Designing a nanobody against an acidic patch on an Enterobacterales cytoplasmic protein

How do you grip a surface that is largely comfortable in water? The site on this target, a cytoplasmic protein from Enterobacterales, combines a helix rich in aspartate and glutamate with a proline-containing loop and a few nonpolar side chains. Covering carboxylates and exposed backbone strips away their water, and a binder has to repay that cost.

The target sequence: MTTPRHELDIAPAQPPYDQDEIVDALMEGAVLTRLGGLRVLRVGDNVFINSERLEMANAEAADALCRYTIIGKKELGEALQDSAFVTELTELINQGYWFFNE

The starting nanobody: EVQLVESGGGVVQPGGSLRLSCAASGFTLSNYGMYWYRQAAGIERELIASISRRGSTTYVDSVKGRFTISRDNSENTMYLQMNSLRAEDTGLYYCAAVRRGIPGGRFGEYQYWGQGTLVTVSS

Structure prediction before any mutation:
């Protein structure tokens, strides 16, 4: 299983991102980088990030989150139109698990 | 000069209403997400409401249904309508404006904060 979250050097976003700016940034070509040392595990159709289950993940997007450490609109595809997935992605970004890289 | 200035704070009885304003000068709010924070004495500043550049809003549970955030880009101003005020709503209210994205081709973040306006709810 993954390492508990409090053992990582996590910097949650302040103020928090909203979904509109996340989707806009990705559609404009921004990319997200996964926090180093983040534990990611896939068990069947479930994705666990640092011991927390990712809810309502699109299967292809869930696979991208597990496989890659740098993702953009190409990797996420139609999942960016799935409000449940965008909600989960927003929480990951606001917790500091994924961050926009310049 | 770039600044955000809050106004509209004051003393009000429980159950009353106030409308806060957050006016920007020196920059245009249209591409900014806007936020209201509240700080009571002895407590860390807390986010209470947000509004995206396209008008999507969020609220913390303690103010949901009583407070309404809005924006008027033509007036370069954000608002917080506070109804059904309670003693617990007493505090210093700050606005913030944040722009995140790739202006100029690289990802960046710009933040501006106001000085705060005091709201006191007492009988």
């Amino acid at each position: 299983m993954t390492t508990p979250r409090h053992e990582l050097d996590i910097a949650p976003a302040q103020p928090p991102y909203d979904q509109d700016e996340i989707v806009d940034a990705l559609m404009e070509g921004a990319v997200l980088t996964r926090l180093g040392g983040l534990r990611v595990l896939r068990v069947g159709d479930n994705v666990f990030i640092n011991s927390e289950r990712l809810e309502m993940a699109n299967a292809e997007a869930a696979d991208a989150l597990c496989r890659y450490t740098i993702i953009g609109k190409k990797e996420l595809g139609e999942a960016l139109q799935d409000s449940a997935f965008v909600t989960e992605l927003t929480e990951l970004i606001n917790q500091g698990y994924w961050f926009f890289n310049e | 000069e770039v600044q955000l200035v809050e106004s509209g704070g004051g003393v009000v009885q429980p159950g009353g209403s106030l409308r806060l304003s957050c006016a920007a000068s020196g920059f245009t709010l249209s591409n900014y997400g806007m936020y209201w924070y509240r700080q009571a004495a002895g407590i860390e500043r807390e986010l209470i409401a947000s509004i995206s550049r396209r008008g999507s809003t969020t609220y913390v549970d303690s103010v949901k249904g009583r407070f309404t955030i809005s924006r008027d880009n033509s007036e370069n101003t954000m608002y917080l309508q506070m109804n059904s005020l309670r003693a617990e709503d007493t505090g210093l209210y700050y606005c913030a404006a944040v722009r995140r994205g790739i202006p100029g081709g690289r990802f960046g973040e710009y933040q501006y904060w106001g000085q705060g306006t005091l709201v006191t709810v007492s009988s």

All structures and outcomes here come from computational prediction and assessment of the interface, with nothing measured. Numbering runs sequentially along each chain, without an antibody scheme. Each variant is compared with the parent sequence, meaning the best design so far.

At the start, the binder's Arg53 and Arg54 in CDR2 form salt bridges to target Asp24, and Arg54 also engages target Asp20. In CDR3, Arg100 hydrogen bonds to the backbone of target Pro15 and Pro16, lies against Tyr17 and pairs with Glu21. Binder Tyr35, Tyr37 and Val98 surround target Pro15, while binder Ile102 and Phe107 add nonpolar contacts.

The first variant combines Arg53Ser, Arg54Trp, Arg100Gly and Phe107Thr, and according to the structural model it greatly decreases binding. Three salt-bridging arginines disappear, along with the ring that rests on target Tyr17, Phe100, Asn101 and Glu102. No reliable bound arrangement emerges, and the blame cannot be divided among the four mutations.

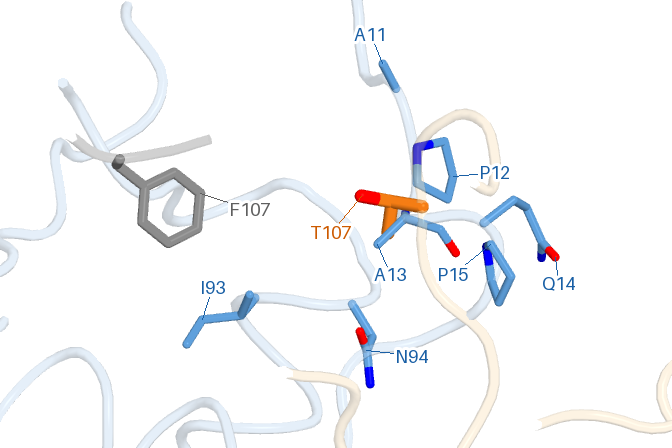
Phe107Thr is overlaid on the parent's pose, with the old side chain gray, the new one orange and target residues, including Gln14, Pro15 and Ile93, blue. Throughout, dashed lines are the polar contacts of just the one model drawn; a bond that most other predictions lack is treated as absent in the text.

For Arg54Ser with Val98Thr, the model gives severely impaired binding. Serine lacks the reach and charge that connect position 54 to target Asp20 and Asp24, and threonine puts a hydroxyl where valine meets target Pro15. Either could matter, but the complex is too uncertain to say.

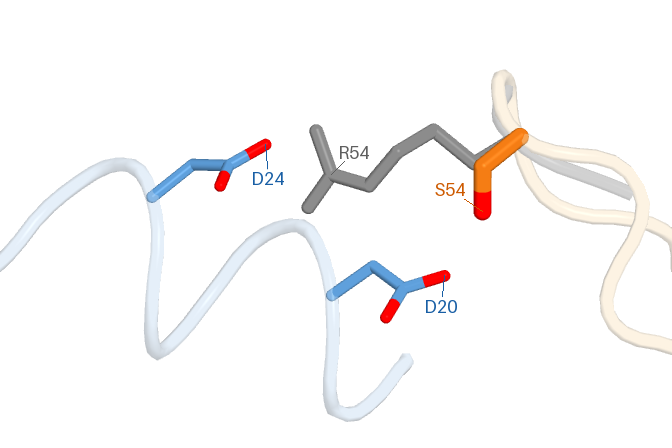
Arg54Ser is placed on the parent's pose beside target Asp20 and Asp24.

Tyr35Pro, Ser52Lys, Ser56Lys and Arg100Lys together are flagged for a large predicted affinity loss. Proline removes the CDR1 ring that touches target Pro15 and the hydroxyl that bonds to the Pro16 backbone. Both serines only graze the acidic patch. Lysine at 100 keeps the charge but lacks arginine's broad array of hydrogen bond donors. The variant has no dependable pose, which suggests that extra positive charge alone is insufficient.

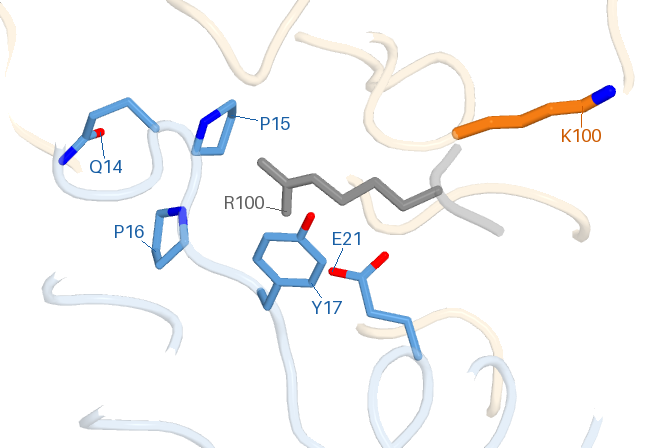
Arg100Lys is superimposed on the parent's pose near target Pro15, Pro16, Tyr17 and Glu21.

With Tyr35His, Ser56Ile, Arg100Tyr and Phe107Asp, modelled binding decreases sharply. The new contacts cannot be trusted, but tyrosine cannot replace the salt bridge to target Glu21, and aspartate brings negative charge to a position bordered by the target's aromatic rings and Glu102.

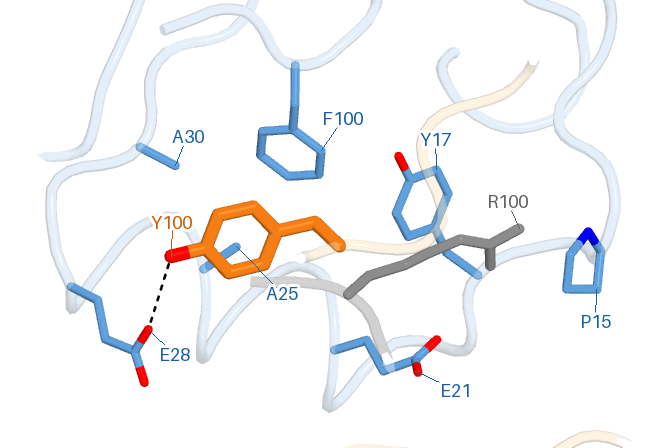
Arg100Tyr appears with target Pro15, Tyr17, Glu21 and Phe100.

The prediction for Ser52Lys plus Arg100Gln is greatly impaired binding. Glutamine can donate hydrogen bonds but cannot balance the charge of target Glu21. A lysine at 52, where serine skims target Asp18 and Asp20, does not rescue the variant and might itself crowd the site. The model cannot place this nanobody convincingly.

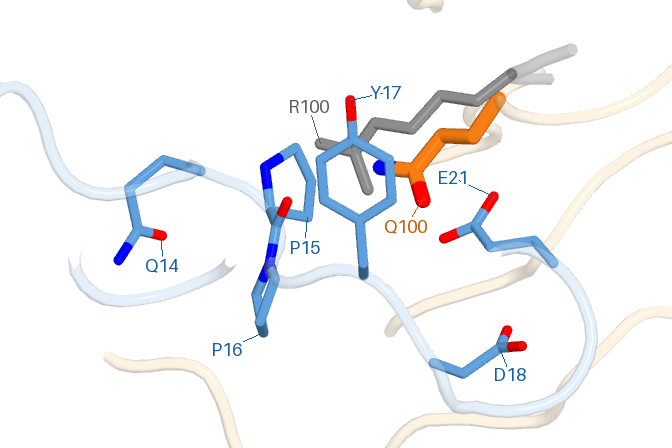
Arg100Gln is laid onto the parent's pose near target Gln14 through Asp18 and Glu21.

Val98Ile with Ile102Val is flagged for a predicted affinity gain. Ile98 still sits against target Pro15, now with an extra carbon. The shorter Val102 keeps its contacts with target Glu28 and Ala30 and adds a hydrogen bond from its backbone to Glu28. Elsewhere, binder Tyr35 and Tyr37 lose their hydrogen bonds to the target loop, and binder Leu47 leaves target Pro16. A closer CDR3 fit may outweigh those losses, though neither mutation is tested alone. Both enter the parent sequence.

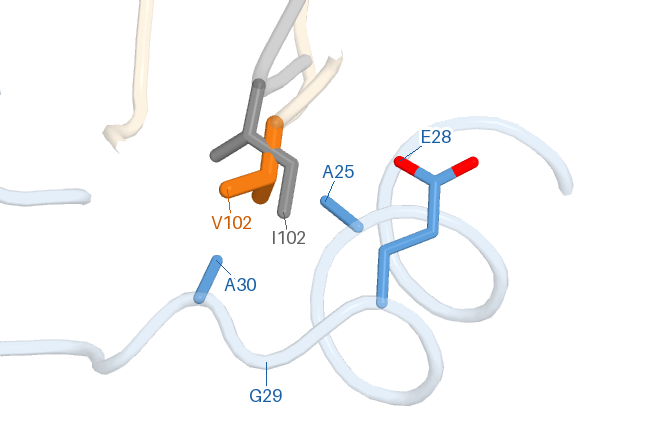
Ile102Val is shown with target Ala25, Glu28, Gly29 and Ala30.

According to the model, Ser52His, Arg53His, Arg100Tyr and Phe107Met together decrease binding greatly. Histidine is mostly neutral, so the salt bridge from position 53 to target Asp24 probably goes, along with that from 100 to target Glu21. Methionine stays nonpolar but gives up the flat ring against target Tyr17. No credible complex is found.

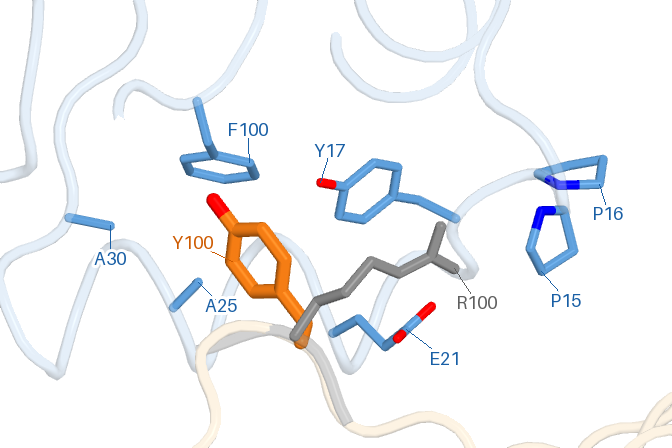
Arg100Tyr is set on the parent's pose among target Pro15, Pro16, Tyr17 and Glu21.

For Arg54Lys alone, the model reports essentially unaltered binding. Lysine lies against target Asp20 and pairs with Asp24 just as arginine does in the parent, so either long cation seems adequate here. The parent sequence keeps arginine.

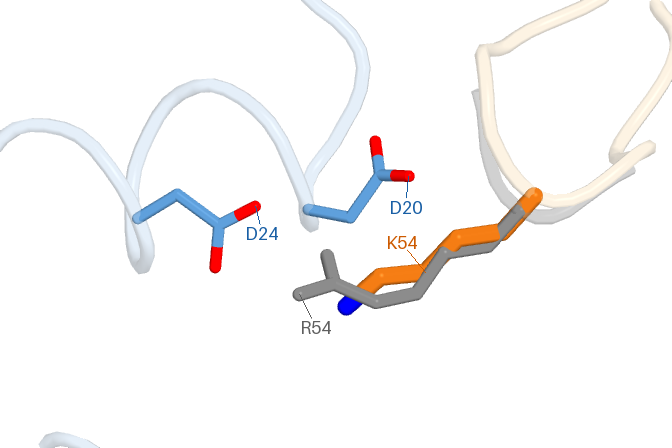
Arg54Lys is drawn beside target Asp20 and Asp24.

Pairing Arg54Lys with Gly108Val brings a predicted affinity loss. Lys54 now pairs with target Asp20 in place of Asp24, and neither residue at 108 holds a target contact. Binder Val102 loses its hydrogen bond to target Glu28, and binder Arg53 and Phe107 lose packing against target Asp24 and Asn101, respectively. Since Arg54Lys alone is neutral, valine is the likelier cause, perhaps because it restricts the CDR3 backbone.

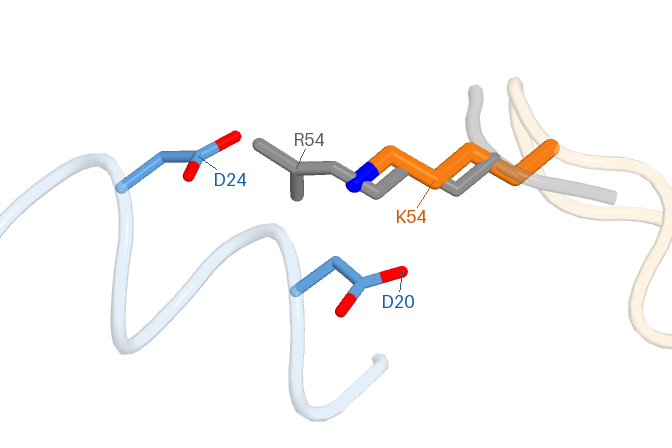
Arg54Lys in this variant is shown with target Asp20 and Asp24.

Gly33Ser, Arg54Lys, Arg99Phe and Gln111Ser together increase modelled binding. Ser33 in CDR1 gains a hydrogen bond to target Asp18, where glycine offers no side chain, and Lys54 pairs with target Asp20. Positions 99 and 111 have no persistent target contact in either parent or variant. Binder Phe107 gains target Ala25 and leaves Glu102, while the binder's Val102 hydrogen bond and Arg53 packing are again lost. The serine bond is a plausible contributor, but its effect is not isolated. All four mutations carry forward.

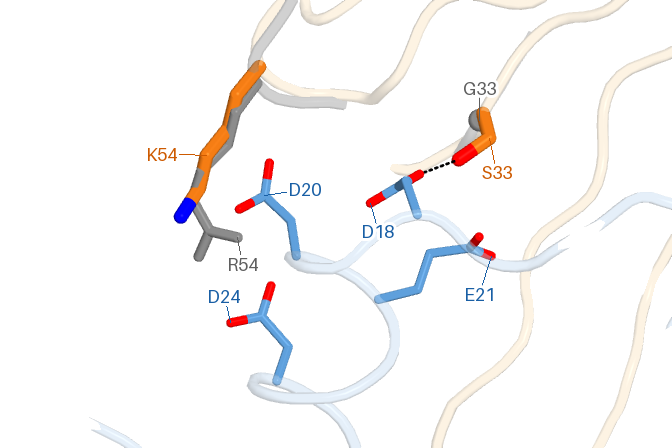
Arg54Lys and Gly33Ser appear with target Asp18, Asp20, Glu21 and Asp24.

The computed result for Pro103Ile is improved binding. Neither side chain maintains contact with the target, so the contacts do not explain it. Removing proline's backbone constraint might help CDR3 settle. Ile103 joins the parent sequence.

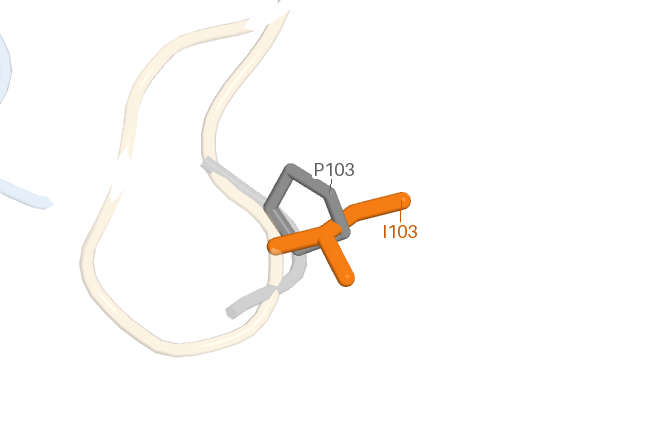
Pro103Ile is shown with no target residue near enough to draw.

Glu109Lys registers as making little difference to predicted affinity. The lysine adds a hydrogen bond from CDR3 to the backbone of target Gln14, where glutamate has no lasting contact. Ordering a flexible side chain may cost about what that bond repays. The mutation is not kept.

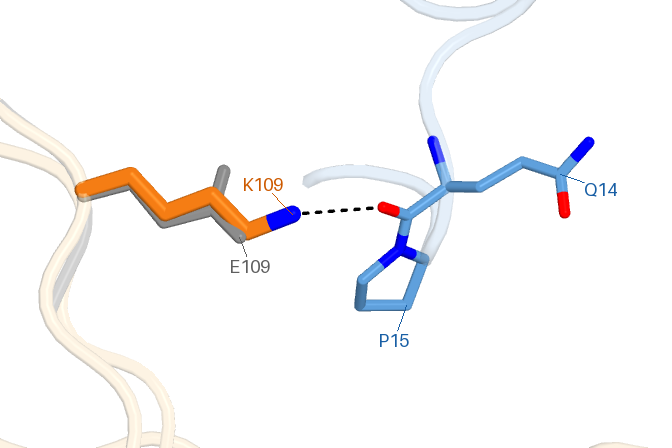
Glu109Lys is drawn near target Gln14 and Pro15.

According to the structural model, Arg100Ser greatly decreases binding. Serine is uncharged and too short to span the target's Pro15 and Pro16 backbone, Tyr17 ring and Glu21 carboxylate, and the nanobody no longer takes a well-defined position. Because this mutation comes alone, it is the clearest evidence that the predicted interface depends on Arg100.

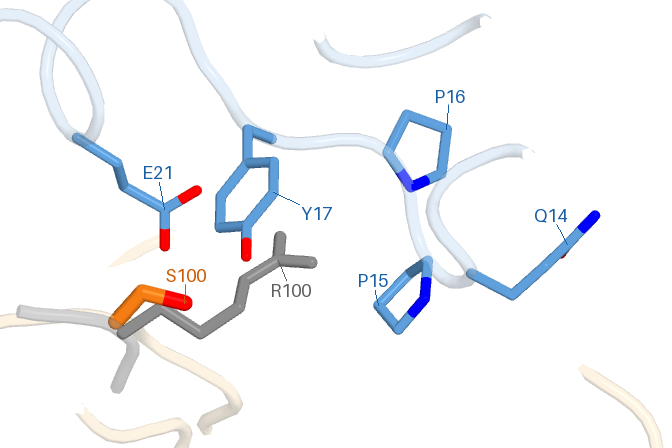
Arg100Ser appears with target Gln14 through Tyr17 and Glu21.

For Ser33His with Arg53Lys, the model returns roughly unaltered binding. Histidine trades the hydrogen bond to target Asp18 for packing against Asp18 and Glu21, while Lys53 preserves the salt bridge to target Asp24. Both positions appear to allow some substitution, and the parent sequence stays as it is.

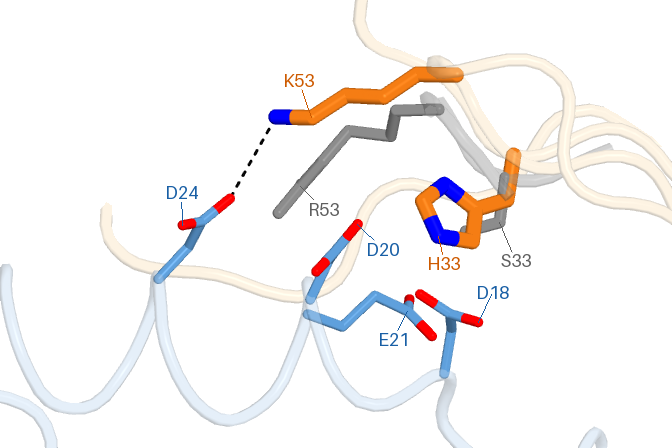
Ser33His and Arg53Lys are shown with target Asp18, Asp20, Glu21 and Asp24.

Tyr35Met with Arg53Glu is flagged for a large loss of predicted affinity. Methionine still touches target Pro15, but Glu53 gives up the link to target Asp24, the nanobody shifts, and its Ser33 loses the bond to target Asp18. Repulsion from the acidic helix is the natural inference, although losing the tyrosine ring may contribute.

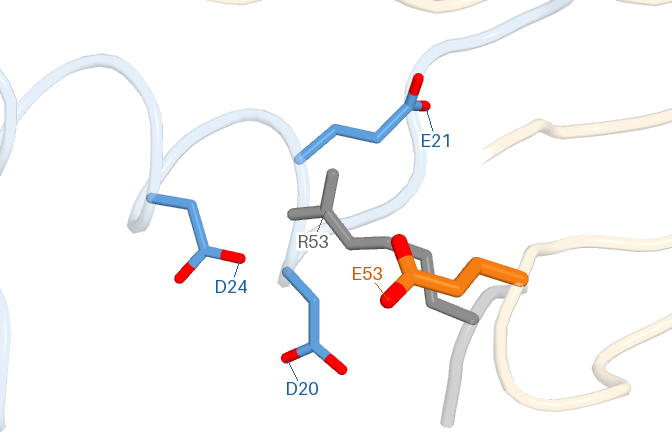
Arg53Glu is drawn with target Asp20, Glu21 and Asp24.

Arg100Ala plus Gly108His decreases modelled binding steeply. Alanine retains contact with target Tyr17 but loses the backbone hydrogen bonds and the Glu21 salt bridge. His108 lacks even glycine's glancing contact with target Glu102. Binder Ser33 switches from target Asp18 to Glu21, and binder Val102 and Glu109 pick up target Ala25 and Tyr17, respectively, apparently without compensating.

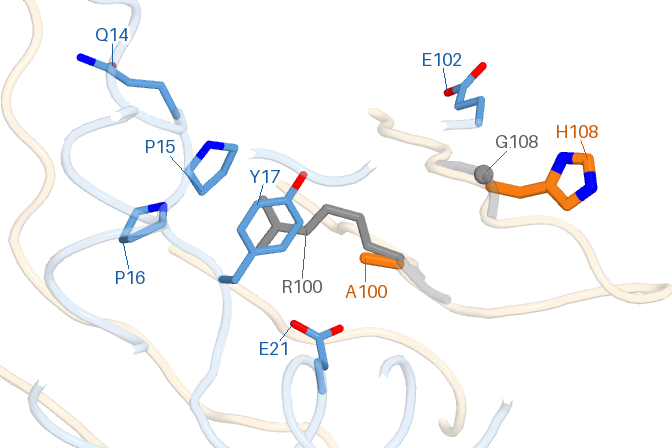
Arg100Ala and Gly108His appear with target Pro15, Pro16, Tyr17, Glu21 and Glu102.

The model's result for Thr58Lys with Ile98Val is strongly impaired binding. Lys58 in CDR2 makes a new salt bridge to target Asp18, Val98 still meets target Pro15, and binder Leu47 regains target Pro16. However, binder Ser33 moves from target Asp18 to Glu21, Lys54 moves from target Asp20 to Asp24, and Phe107 leaves target Asn101. A disturbed polar network or looser packing at 98 could be responsible, though the contacts do not readily explain so large a drop.

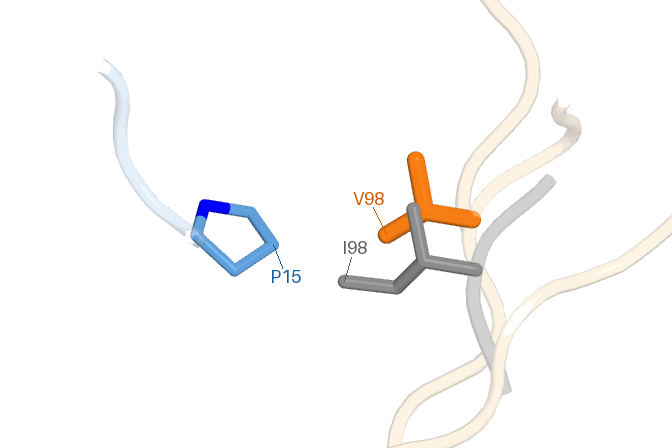
Ile98Val is shown beside target Pro15.

Arg100Tyr with Phe107Gln points to a large predicted affinity loss. Tyrosine cannot reproduce arginine's charged network, and glutamine puts a polar amide where phenylalanine covers target Tyr17, Ala25, Ala30, Phe100 and Asn101. There is no trustworthy pose from which to read new contacts.

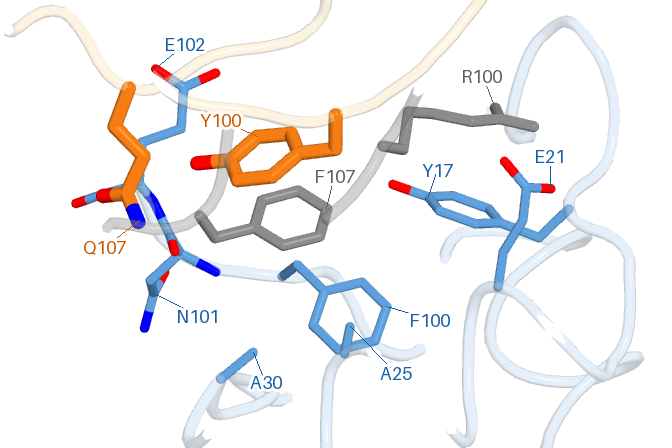
Phe107Gln and Arg100Tyr are overlaid on the parent's pose near target Tyr17, Glu21, Ala25, Ala30 and Phe100.

The best design overall carries Gly33Ser, Arg54Lys, Val98Ile, Arg99Phe, Ile102Val, Pro103Ile and Gln111Ser. It is predicted to bind far better than the starting nanobody, with moderate confidence in the modelled interface.

Its sequence: EVQLVESGGGVVQPGGSLRLSCAASGFTLSNYSMYWYRQAAGIERELIASISRKGSTTYVDSVKGRFTISRDNSENTMYLQMNSLRAEDTGLYYCAAIFRGVIGGRFGEYSYWGQGTLVTVSS

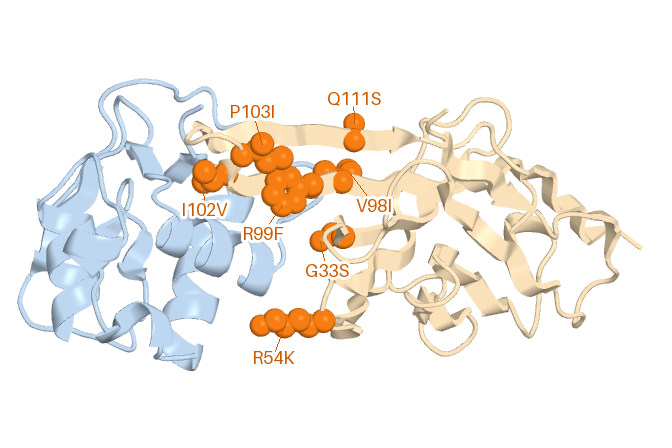
The final complex shows the target in pale blue and the binder in pale orange, with side chains that differ from the start as orange spheres.

What the predictions favor most clearly is arginine at binder position 100, where one side chain ties together the target's loop backbone, Tyr17 and Glu21. Every variant that replaces it fares far worse. They also favor cations at binder 53 and 54, facing target Asp24 and Asp20, and here either arginine or lysine serves. At binder 33, serine or histidine can engage target Asp18.

Around these polar contacts, the favored binder has Tyr35 and Ile98 against target Pro15, a compact Val102 against target Glu28 and Ala30, and Phe107 on the patch around target Tyr17 and Phe100. These preferences come from combined mutations, and the case for Phe107 rests on its contacts, since it never changes without Arg100. Isoleucine is preferred to proline at binder 103 despite making no steady contact.

The predictions argue against removing or reversing the CDR2 positive charges and, more tentatively, against replacing binder Gly108 with something bulky. They also give no reason to add lysines simply because the target is acidic: a new hydrogen bond or salt bridge can accompany unchanged or much weaker predicted binding, so judge each one alongside what happens to the existing contacts.